A binder for this site on a Betaproteobacteria glutaredoxin faces a mixed chemical problem: an exposed tryptophan sits among acidic and basic side chains, so covering its greasy ring also means accommodating charges that are comfortable in water.

Target sequence: MTALPGRHLTLYSRAWCHLCEQMRDALEPLMREFGATLEVIDVDADPALVALYDELVPVLVCEGVELCHYRLDAERVRAALVRPRA

Starting antibody Fv: VH: QVQLVQSGGEVKKPGASVKVSCKASGYKFIYFVYSWVRQAPGQGLEWMGWISPEDGETNYEQKFQGRVTMTTDTSTGTAYMELRSLTSDDTAVYYCARGHHGAGVYGAIGPRGVWGQGTTVTVSS VL: DIQLTQSPDSLAVSLGERATINCKSSQSLFYERYNRDLLAWYQQKPGQPPKLLIYWAYKRASGVPDRFSGSGSGTDFTLTISSLQAEDVAVYYCQQAYTSPATFGGGTKVDIK

The two are predicted to dock like this:
Amino acid sequence: MTALPGRHLTLYSRAWCHLCEQMRDALEPLMREFGATLEVIDVDADPALVALYDELVPVLVCEGVELCHYRLDAERVRAALVRPRA
Amino acid sequence: QVQLVQSGGEVKKPGASVKVSCKASGYKFIYFVYSWVRQAPGQGLEWMGWISPEDGETNYEQKFQGRVTMTTDTSTGTAYMELRSLTSDDTAVYYCARGHHGAGVYGAIGPRGVWGQGTTVTVSS
Amino acid sequence: DIQLTQSPDSLAVSLGERATINCKSSQSLFYERYNRDLLAWYQQKPGQPPKLLIYWAYKRASGVPDRFSGSGSGTDFTLTISSLQAEDVAVYYCQQAYTSPATFGGGTKVDIK
Repeated sequence: MTALPGRHLTLYSRAWCHLCEQMRDALEPLMREFGATLEVIDVDADPALVALYDELVPVLVCEGVELCHYRLDAERVRAALVRPRA
Repeated sequence: QVQLVQSGGEVKKPGASVKVSCKASGYKFIYFVYSWVRQAPGQGLEWMGWISPEDGETNYEQKFQGRVTMTTDTSTGTAYMELRSLTSDDTAVYYCARGHHGAGVYGAIGPRGVWGQGTTVTVSS
Repeated sequence: DIQLTQSPDSLAVSLGERATINCKSSQSLFYERYNRDLLAWYQQKPGQPPKLLIYWAYKRASGVPDRFSGSGSGTDFTLTISSLQAEDVAVYYCQQAYTSPATFGGGTKVDIK
């Protein structure tokens, strides 16, 4: 089964965050496997993002839907990456 | 609220051991890293090491290798630091600290660090 | 290990005047992944644990008055108290979080002249 090209994930993250680094590292092989792109957003650059995510980072999102936070949920990420874009 | 409450002060003789506890409350204990820092009377802050409760990973400052053991009890949300073979040079206030949300890089305390109140350990003959 | 050298060791400043504290690192604290310097400033009063004032060299922690500011990059960093208040009498420490062990500067005692 081959994922469609062009799938895009967003990781809400911050500096000085061990869990954030671990999730980013765990995502790298999955993003490569499916040819997907990852945008990493520093929540501390935007007060609105701090209000939403301060105690939740890292948060992984696809098309506005949260896939996981704190730890990678590989099954949910794989499922999102194999689905065609609407 | 998020807080760390440490065990009470102790008086020890040279050669003994001390085990200091640090009880966390108000958050998910296992997703943070816990550092231990001490301060001898009239001296600056000295970092001792850190522990990650989720995987049990530890990192100790070279000076304390072989004398320190850091552990956690995830069922109670408590971190522990045990220092063995005490000398008068170990007289200090011992602090536990939680790193920033998601723990700091390499166990650093970080920008949203929460500190315990400190535990005074006095080593005297 | 990364060494942090603070200067001065102590200073006395009149109420309402500026206090300036320097911290020099033995190597760069710039973390490329996040484009940030991993240097923090703490305030410590007698009998209390340290309190975080500044992180990423420049960013005030929540609840810290705006008279506290941090500046600098790479190896040279500064904490400034723009108008010293009585409650600012304390010892101030810089800390690097770039690598383990996370080292502290030697401290700077600030007093009212």

All structures and binding effects here are computed, not measured, and may be mistaken. The prefixes H: and L: mark the binder's heavy and light chains, each numbered sequentially; unprefixed residues, such as H18 and L19, belong to the target. Each round is compared with the working design, the best so far, which is initially the starting Fv.

Problem: Round 1 makes the replacements H:R112F in CDR-H3 and L:R36K in CDR-L1. What happens?

Solution: Predicted affinity falls. H:R112 forms salt bridges with D54 and E55, and L:R36 with D42, whereas the variant cannot be placed reliably. Lysine keeps its charge but phenylalanine cannot pair with acids, a plausible cost.

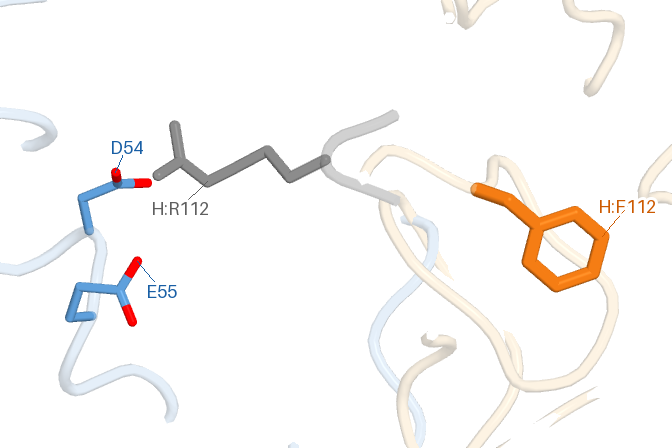
H:R112F overlaid on the earlier pose near D54 and E55, with the old side chain gray, the new one orange and target residues blue. Each close-up shows one of several predicted models, with close polar atoms joined by dashes; the text counts only contacts that most of the models share.

Problem: How does H:G104L in CDR-H3 fare with L:Y34H in CDR-L1?

Solution: The pair is predicted to bind more weakly. H:G104 only grazes H18, while L:Y34 hydrogen-bonds to S13 and E21 and lies against R14 and A15. The new contacts are uncertain; leucine may crowd the loop, or the shorter histidine may miss those partners.

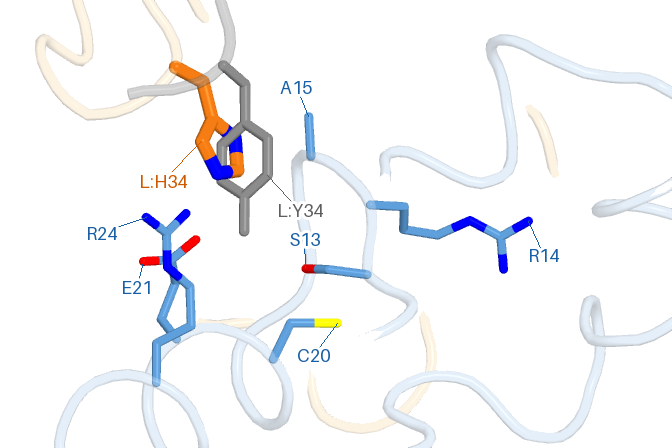
L:Y34H with S13, R14, A15 and E21.

Problem: What follows from H:G102F and H:G104R, both in CDR-H3?

Solution: The modelled interface deteriorates, leaving no dependable pose. H:G102 originally makes a backbone hydrogen bond with H18, which H:G104 brushes. Such a close approach may leave little room for large side chains.

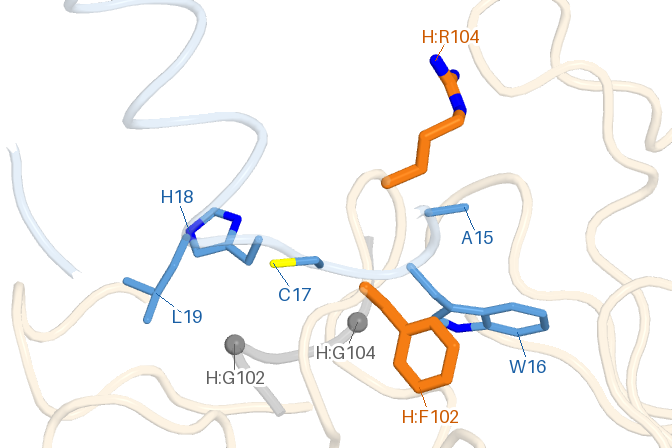
H:G102F and H:G104R on the earlier pose, beside target residues A15 through L19.

Problem: Round 4 combines H:G110L in CDR-H3 with L:Y34N. What is the effect?

Solution: Predicted affinity is about unchanged, and the working design stays. H:L110 loses glycine's faint contact with W16, and L:N34 trades tyrosine's hydrogen bonds for glancing contacts with A15, D42 and D44. The pose shifts: H:H101 leaves V57, but H:F32 meets E55 and H:E54 reaches L19 and Q22, perhaps compensating.

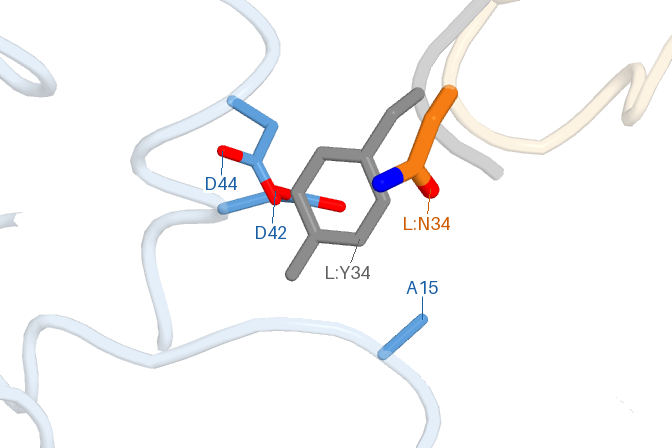
L:Y34N near A15, D42 and D44, with the old binder overlaid on the new pose.

Problem: What does H:G104I do alongside the framework replacement L:Y55F?

Solution: It is predicted to diminish binding in this combination, and the bound arrangement is unclear. L:Y55 has no lasting target contact to lose, so a branched side chain may be awkward at H:G104, near H18.

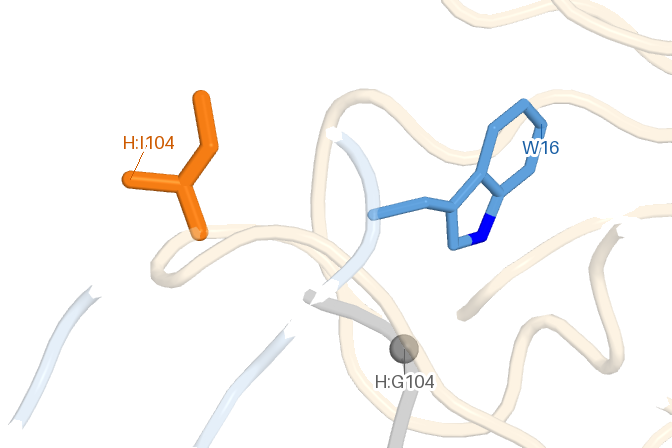
H:G104I on the earlier pose, with W16.

Problem: Do H:Y31F in CDR-H1 and H:G102F help or hurt?

Solution: Predicted affinity decreases. H:Y31 rests on Y70 and R71, and H:G102 bonds to the H18 backbone. The variant has no trustworthy placement, but H:Y31F preserves the ring, making bulk at H:G102 the likelier problem.

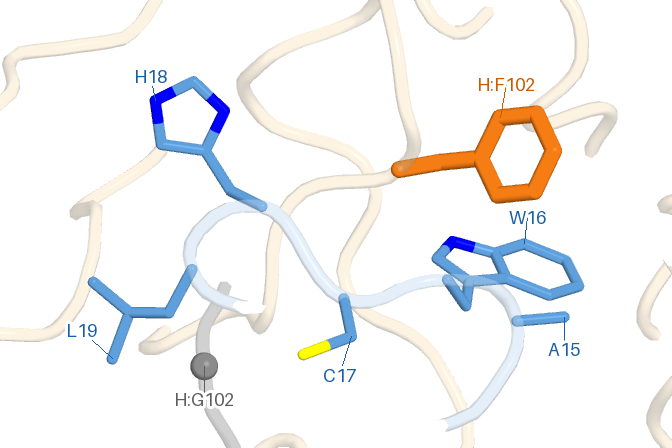
H:G102F on the earlier pose, beside W16, C17 and H18.

Problem: Round 7 introduces H:E54W in CDR-H2 and H:H100E in CDR-H3. How does the design respond?

Solution: It is predicted to bind more weakly, with its contacts unresolved. H:E54 forms a salt bridge with R71, and H:H100 hydrogen-bonds to R14. Glutamate could in principle suit R14, but tryptophan cannot supply the charge that complements R71.

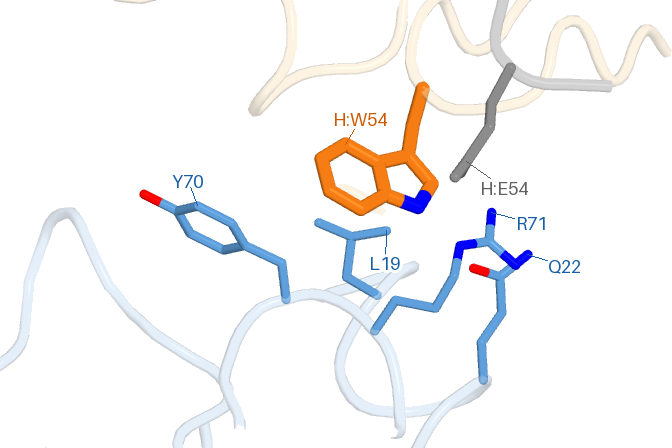
H:E54W among L19, Q22, Y70 and R71.

Problem: What comes of pairing H:Y31W with H:G104H?

Solution: Predicted affinity falls. Both replacements add bulk, where tyrosine meets Y70 and R71 and where glycine skims H18. Crowding is possible at either, though no reliable pose shows it.

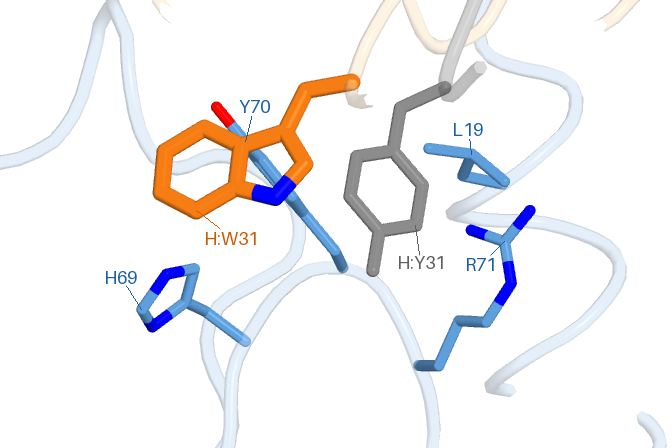
H:Y31W with L19, H69, Y70 and R71.

Problem: How do H:E54Q and H:R112S affect binding?

Solution: The modelled interface deteriorates, and the new geometry is uncertain. These polar but neutral side chains cannot reproduce the salt bridges to R71, D54 and E55, suggesting that charge matters at one or both positions.

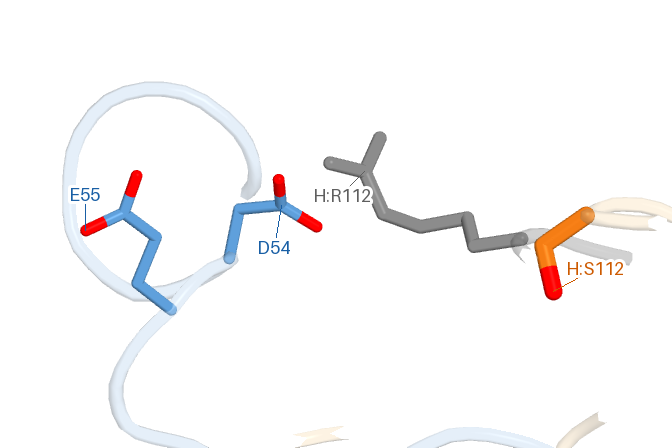
H:R112S beside D54 and E55.

Problem: Round 10 places L:Y31D and L:L38V in CDR-L1. What results?

Solution: Predicted affinity rises, and both enter the working design. L:Y31 scarcely reaches E21, whereas L:D31 lies against W16; L:V38 keeps leucine's contact with that ring, and L:Y34 joins them. Fuller coverage of the tryptophan may outweigh losing the H:R112 salt bridge to D54 and L:R33 packing against E21.

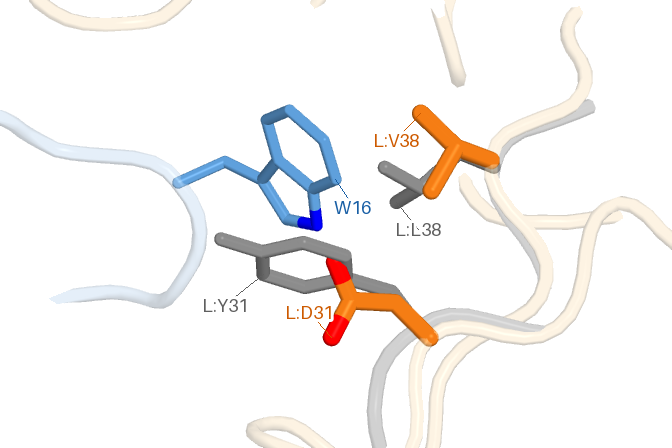
L:Y31D and L:L38V around W16, with the old binder overlaid on the new pose.

Problem: What happens with H:G104S plus L:A97V in CDR-L3?

Solution: Predicted affinity decreases sharply. In the working design, H:G104 has no persistent target contact and L:A97 only brushes W16. The variant cannot be positioned confidently, so contacts do not explain the size of the loss.

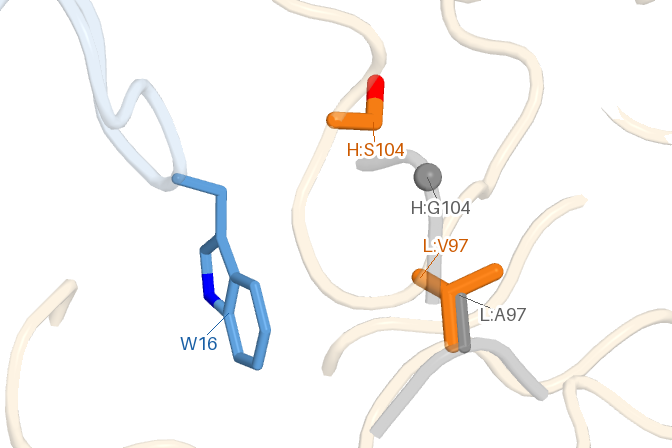
H:G104S and L:A97V on the earlier pose, with W16.

Problem: How does H:Y31F fare with L:R33F in CDR-L1?

Solution: This variant is predicted to bind far more weakly and has no settled pose. H:Y31 now contacts L19, Y70 and R71, while L:R33 grazes W16. Losing the hydroxyl or the charge may matter, but their effects cannot be separated.

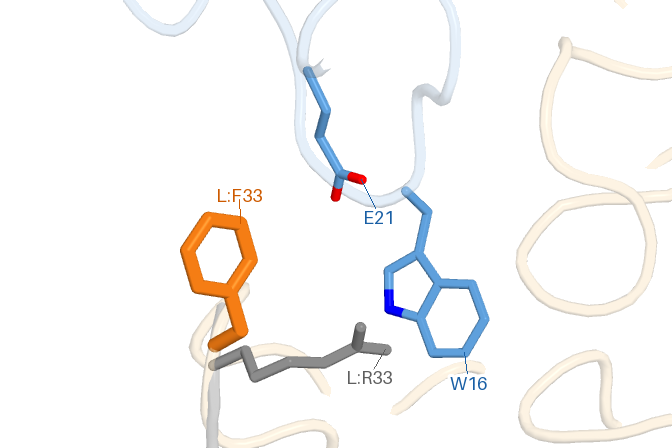
L:R33F on the earlier pose, near W16 and E21.

Problem: Round 13 makes H:Y106R in CDR-H3 and L:D31K. What is the outcome?

Solution: The pair is predicted to boost binding and is carried forward. H:R106 settles against H18, where tyrosine has no steady partner, and L:K31 retains aspartate's contact with W16, suggesting that this contact needs no negative charge. H:R112 regains its D54 salt bridge and H:H100 bonds to the D54 backbone, although H:Y31 leaves L19. Added positive charge may suit the site's many acids.

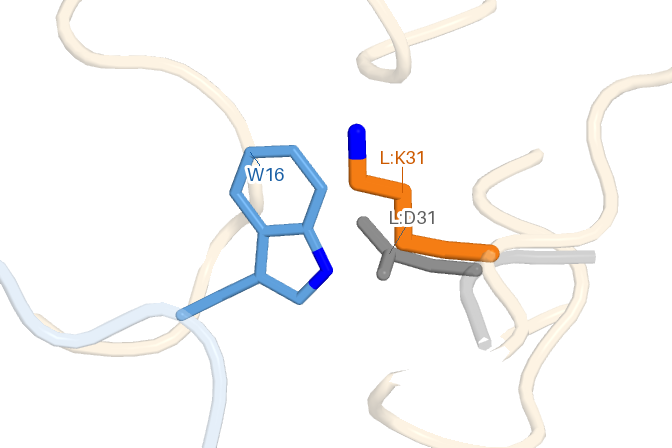
L:D31K beside W16.

Problem: What do H:H101P and H:G113K, both in CDR-H3, do together?

Solution: The modelled interface improves, and both are kept. H:P101 preserves histidine's backbone hydrogen bond to R14, but its packing moves from C17 and L19 to D54 and E55. H:K113 forms a salt bridge with D54, where glycine makes no stable contact. As the pose shifts, H:G102 exchanges its backbone bond with W16 for bonds with H18 and L19, and H:A103 also bonds to H18. Proline may steady this loop shape while lysine anchors it.

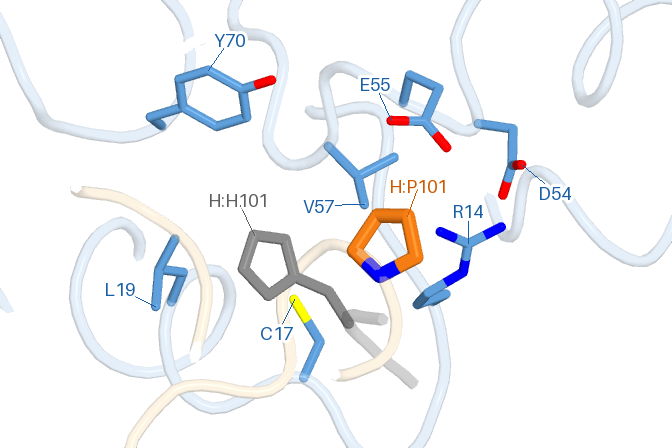
H:H101P with R14, C17, L19, D54 and E55.

Problem: What follows from H:Y31L with H:P101Q?

Solution: Predicted affinity falls steeply, and no credible pose emerges. Leucine removes the aromatic ring lying on Y70 and R71, while glutamine frees the backbone where proline meets R14, D54 and E55. Either could be costly.

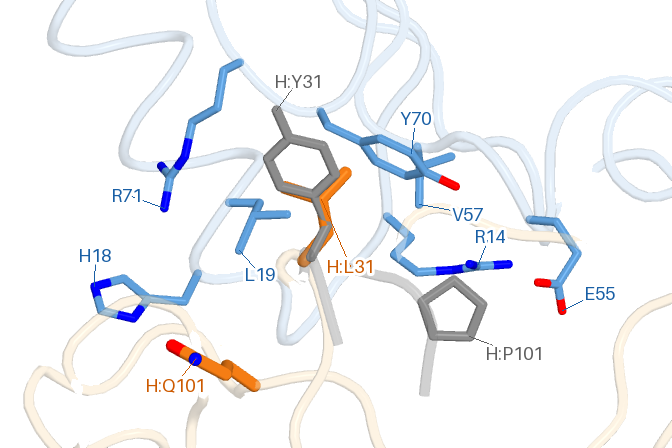
H:P101Q and H:Y31L on the earlier pose, near R14, E55, Y70 and R71.

Problem: Round 16 pairs H:F32P in CDR-H1 with H:G104E. How does it compare?

Solution: The modelled interface deteriorates greatly. H:P32 loses phenylalanine's packing on Y70. H:E104 gains a backbone bond with H18, which glycine only skims, but the bonds from H:P101 to R14 and H:G102 to L19 disappear. The new contacts apparently cannot repay these losses.

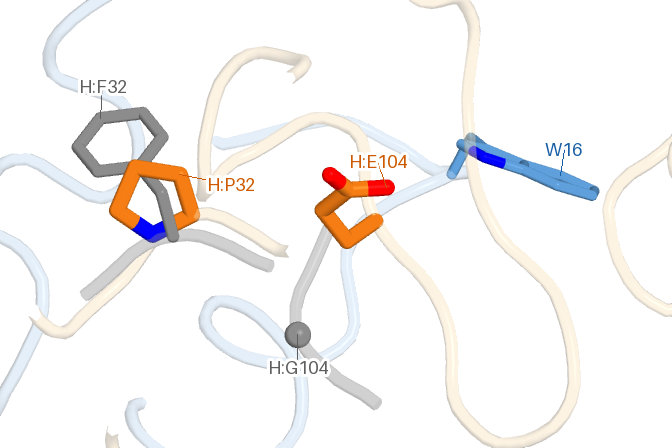
H:G104E and H:F32P with W16, the old binder overlaid on the new pose.

Problem: What is the effect of H:G102A with L:Y55G?

Solution: They are predicted to diminish binding severely. H:A102 touches R14 and C17 and bonds to the C17 backbone, in place of glycine's bonds with H18 and L19. H:P101 and H:A103 lose their hydrogen bonds too, and L:G55 lacks tyrosine's slight contact with D44. Even a methyl group may displace the loop, though removing the framework ring could also contribute.

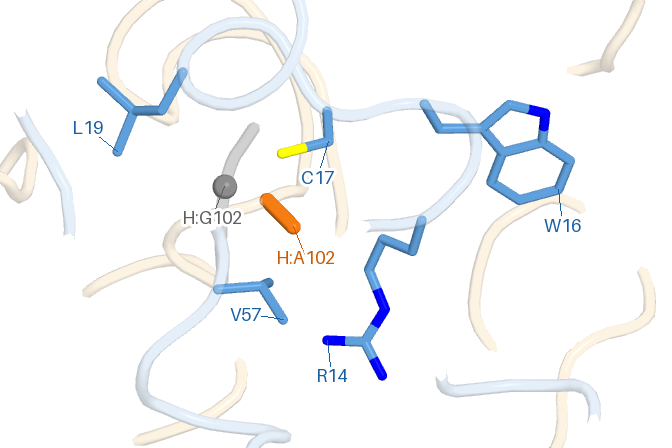
H:G102A among R14, W16, C17, L19 and V57.

The best design comes from round 14 and is predicted to bind far more tightly than the start, with a confidently modelled interface. Its net replacements are H:H101P, H:Y106R, H:G113K, L:Y31K and L:L38V.

Final sequence: VH: QVQLVQSGGEVKKPGASVKVSCKASGYKFIYFVYSWVRQAPGQGLEWMGWISPEDGETNYEQKFQGRVTMTTDTSTGTAYMELRSLTSDDTAVYYCARGHPGAGVRGAIGPRKVWGQGTTVTVSS VL: DIQLTQSPDSLAVSLGERATINCKSSQSLFKERYNRDVLAWYQQKPGQPPKLLIYWAYKRASGVPDRFSGSGSGTDFTLTISSLQAEDVAVYYCQQAYTSPATFGGGTKVDIK

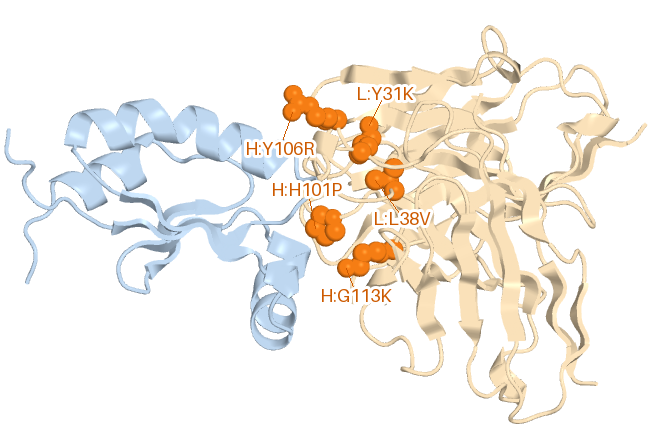
The final complex, with the target pale blue, the binder pale orange and side chains that differ from the start as orange spheres.

The predictions favor a binder that surrounds W16 with rings and compact nonpolar side chains, here H:H100, H:P111, L:Y34, L:V38 and L:A97, and covers Y70 with the aromatics H:Y31 and H:F32. Around these patches they favor complementary charge: H:E54 for R71, H:K113 for D54, H:R98 for E55, and H:R106 and L:R33 for E21. The compact stretch of H:P101, H:G102 and H:A103 supplies backbone hydrogen bonds to R14, H18 and L19.

Because replacements come in pairs, individual preferences remain inferences. Still, the predictions argue against adding any side chain at H:G102 or H:G104, exchanging the tyrosine at H:Y31, or removing the charges at H:E54 and H:R112.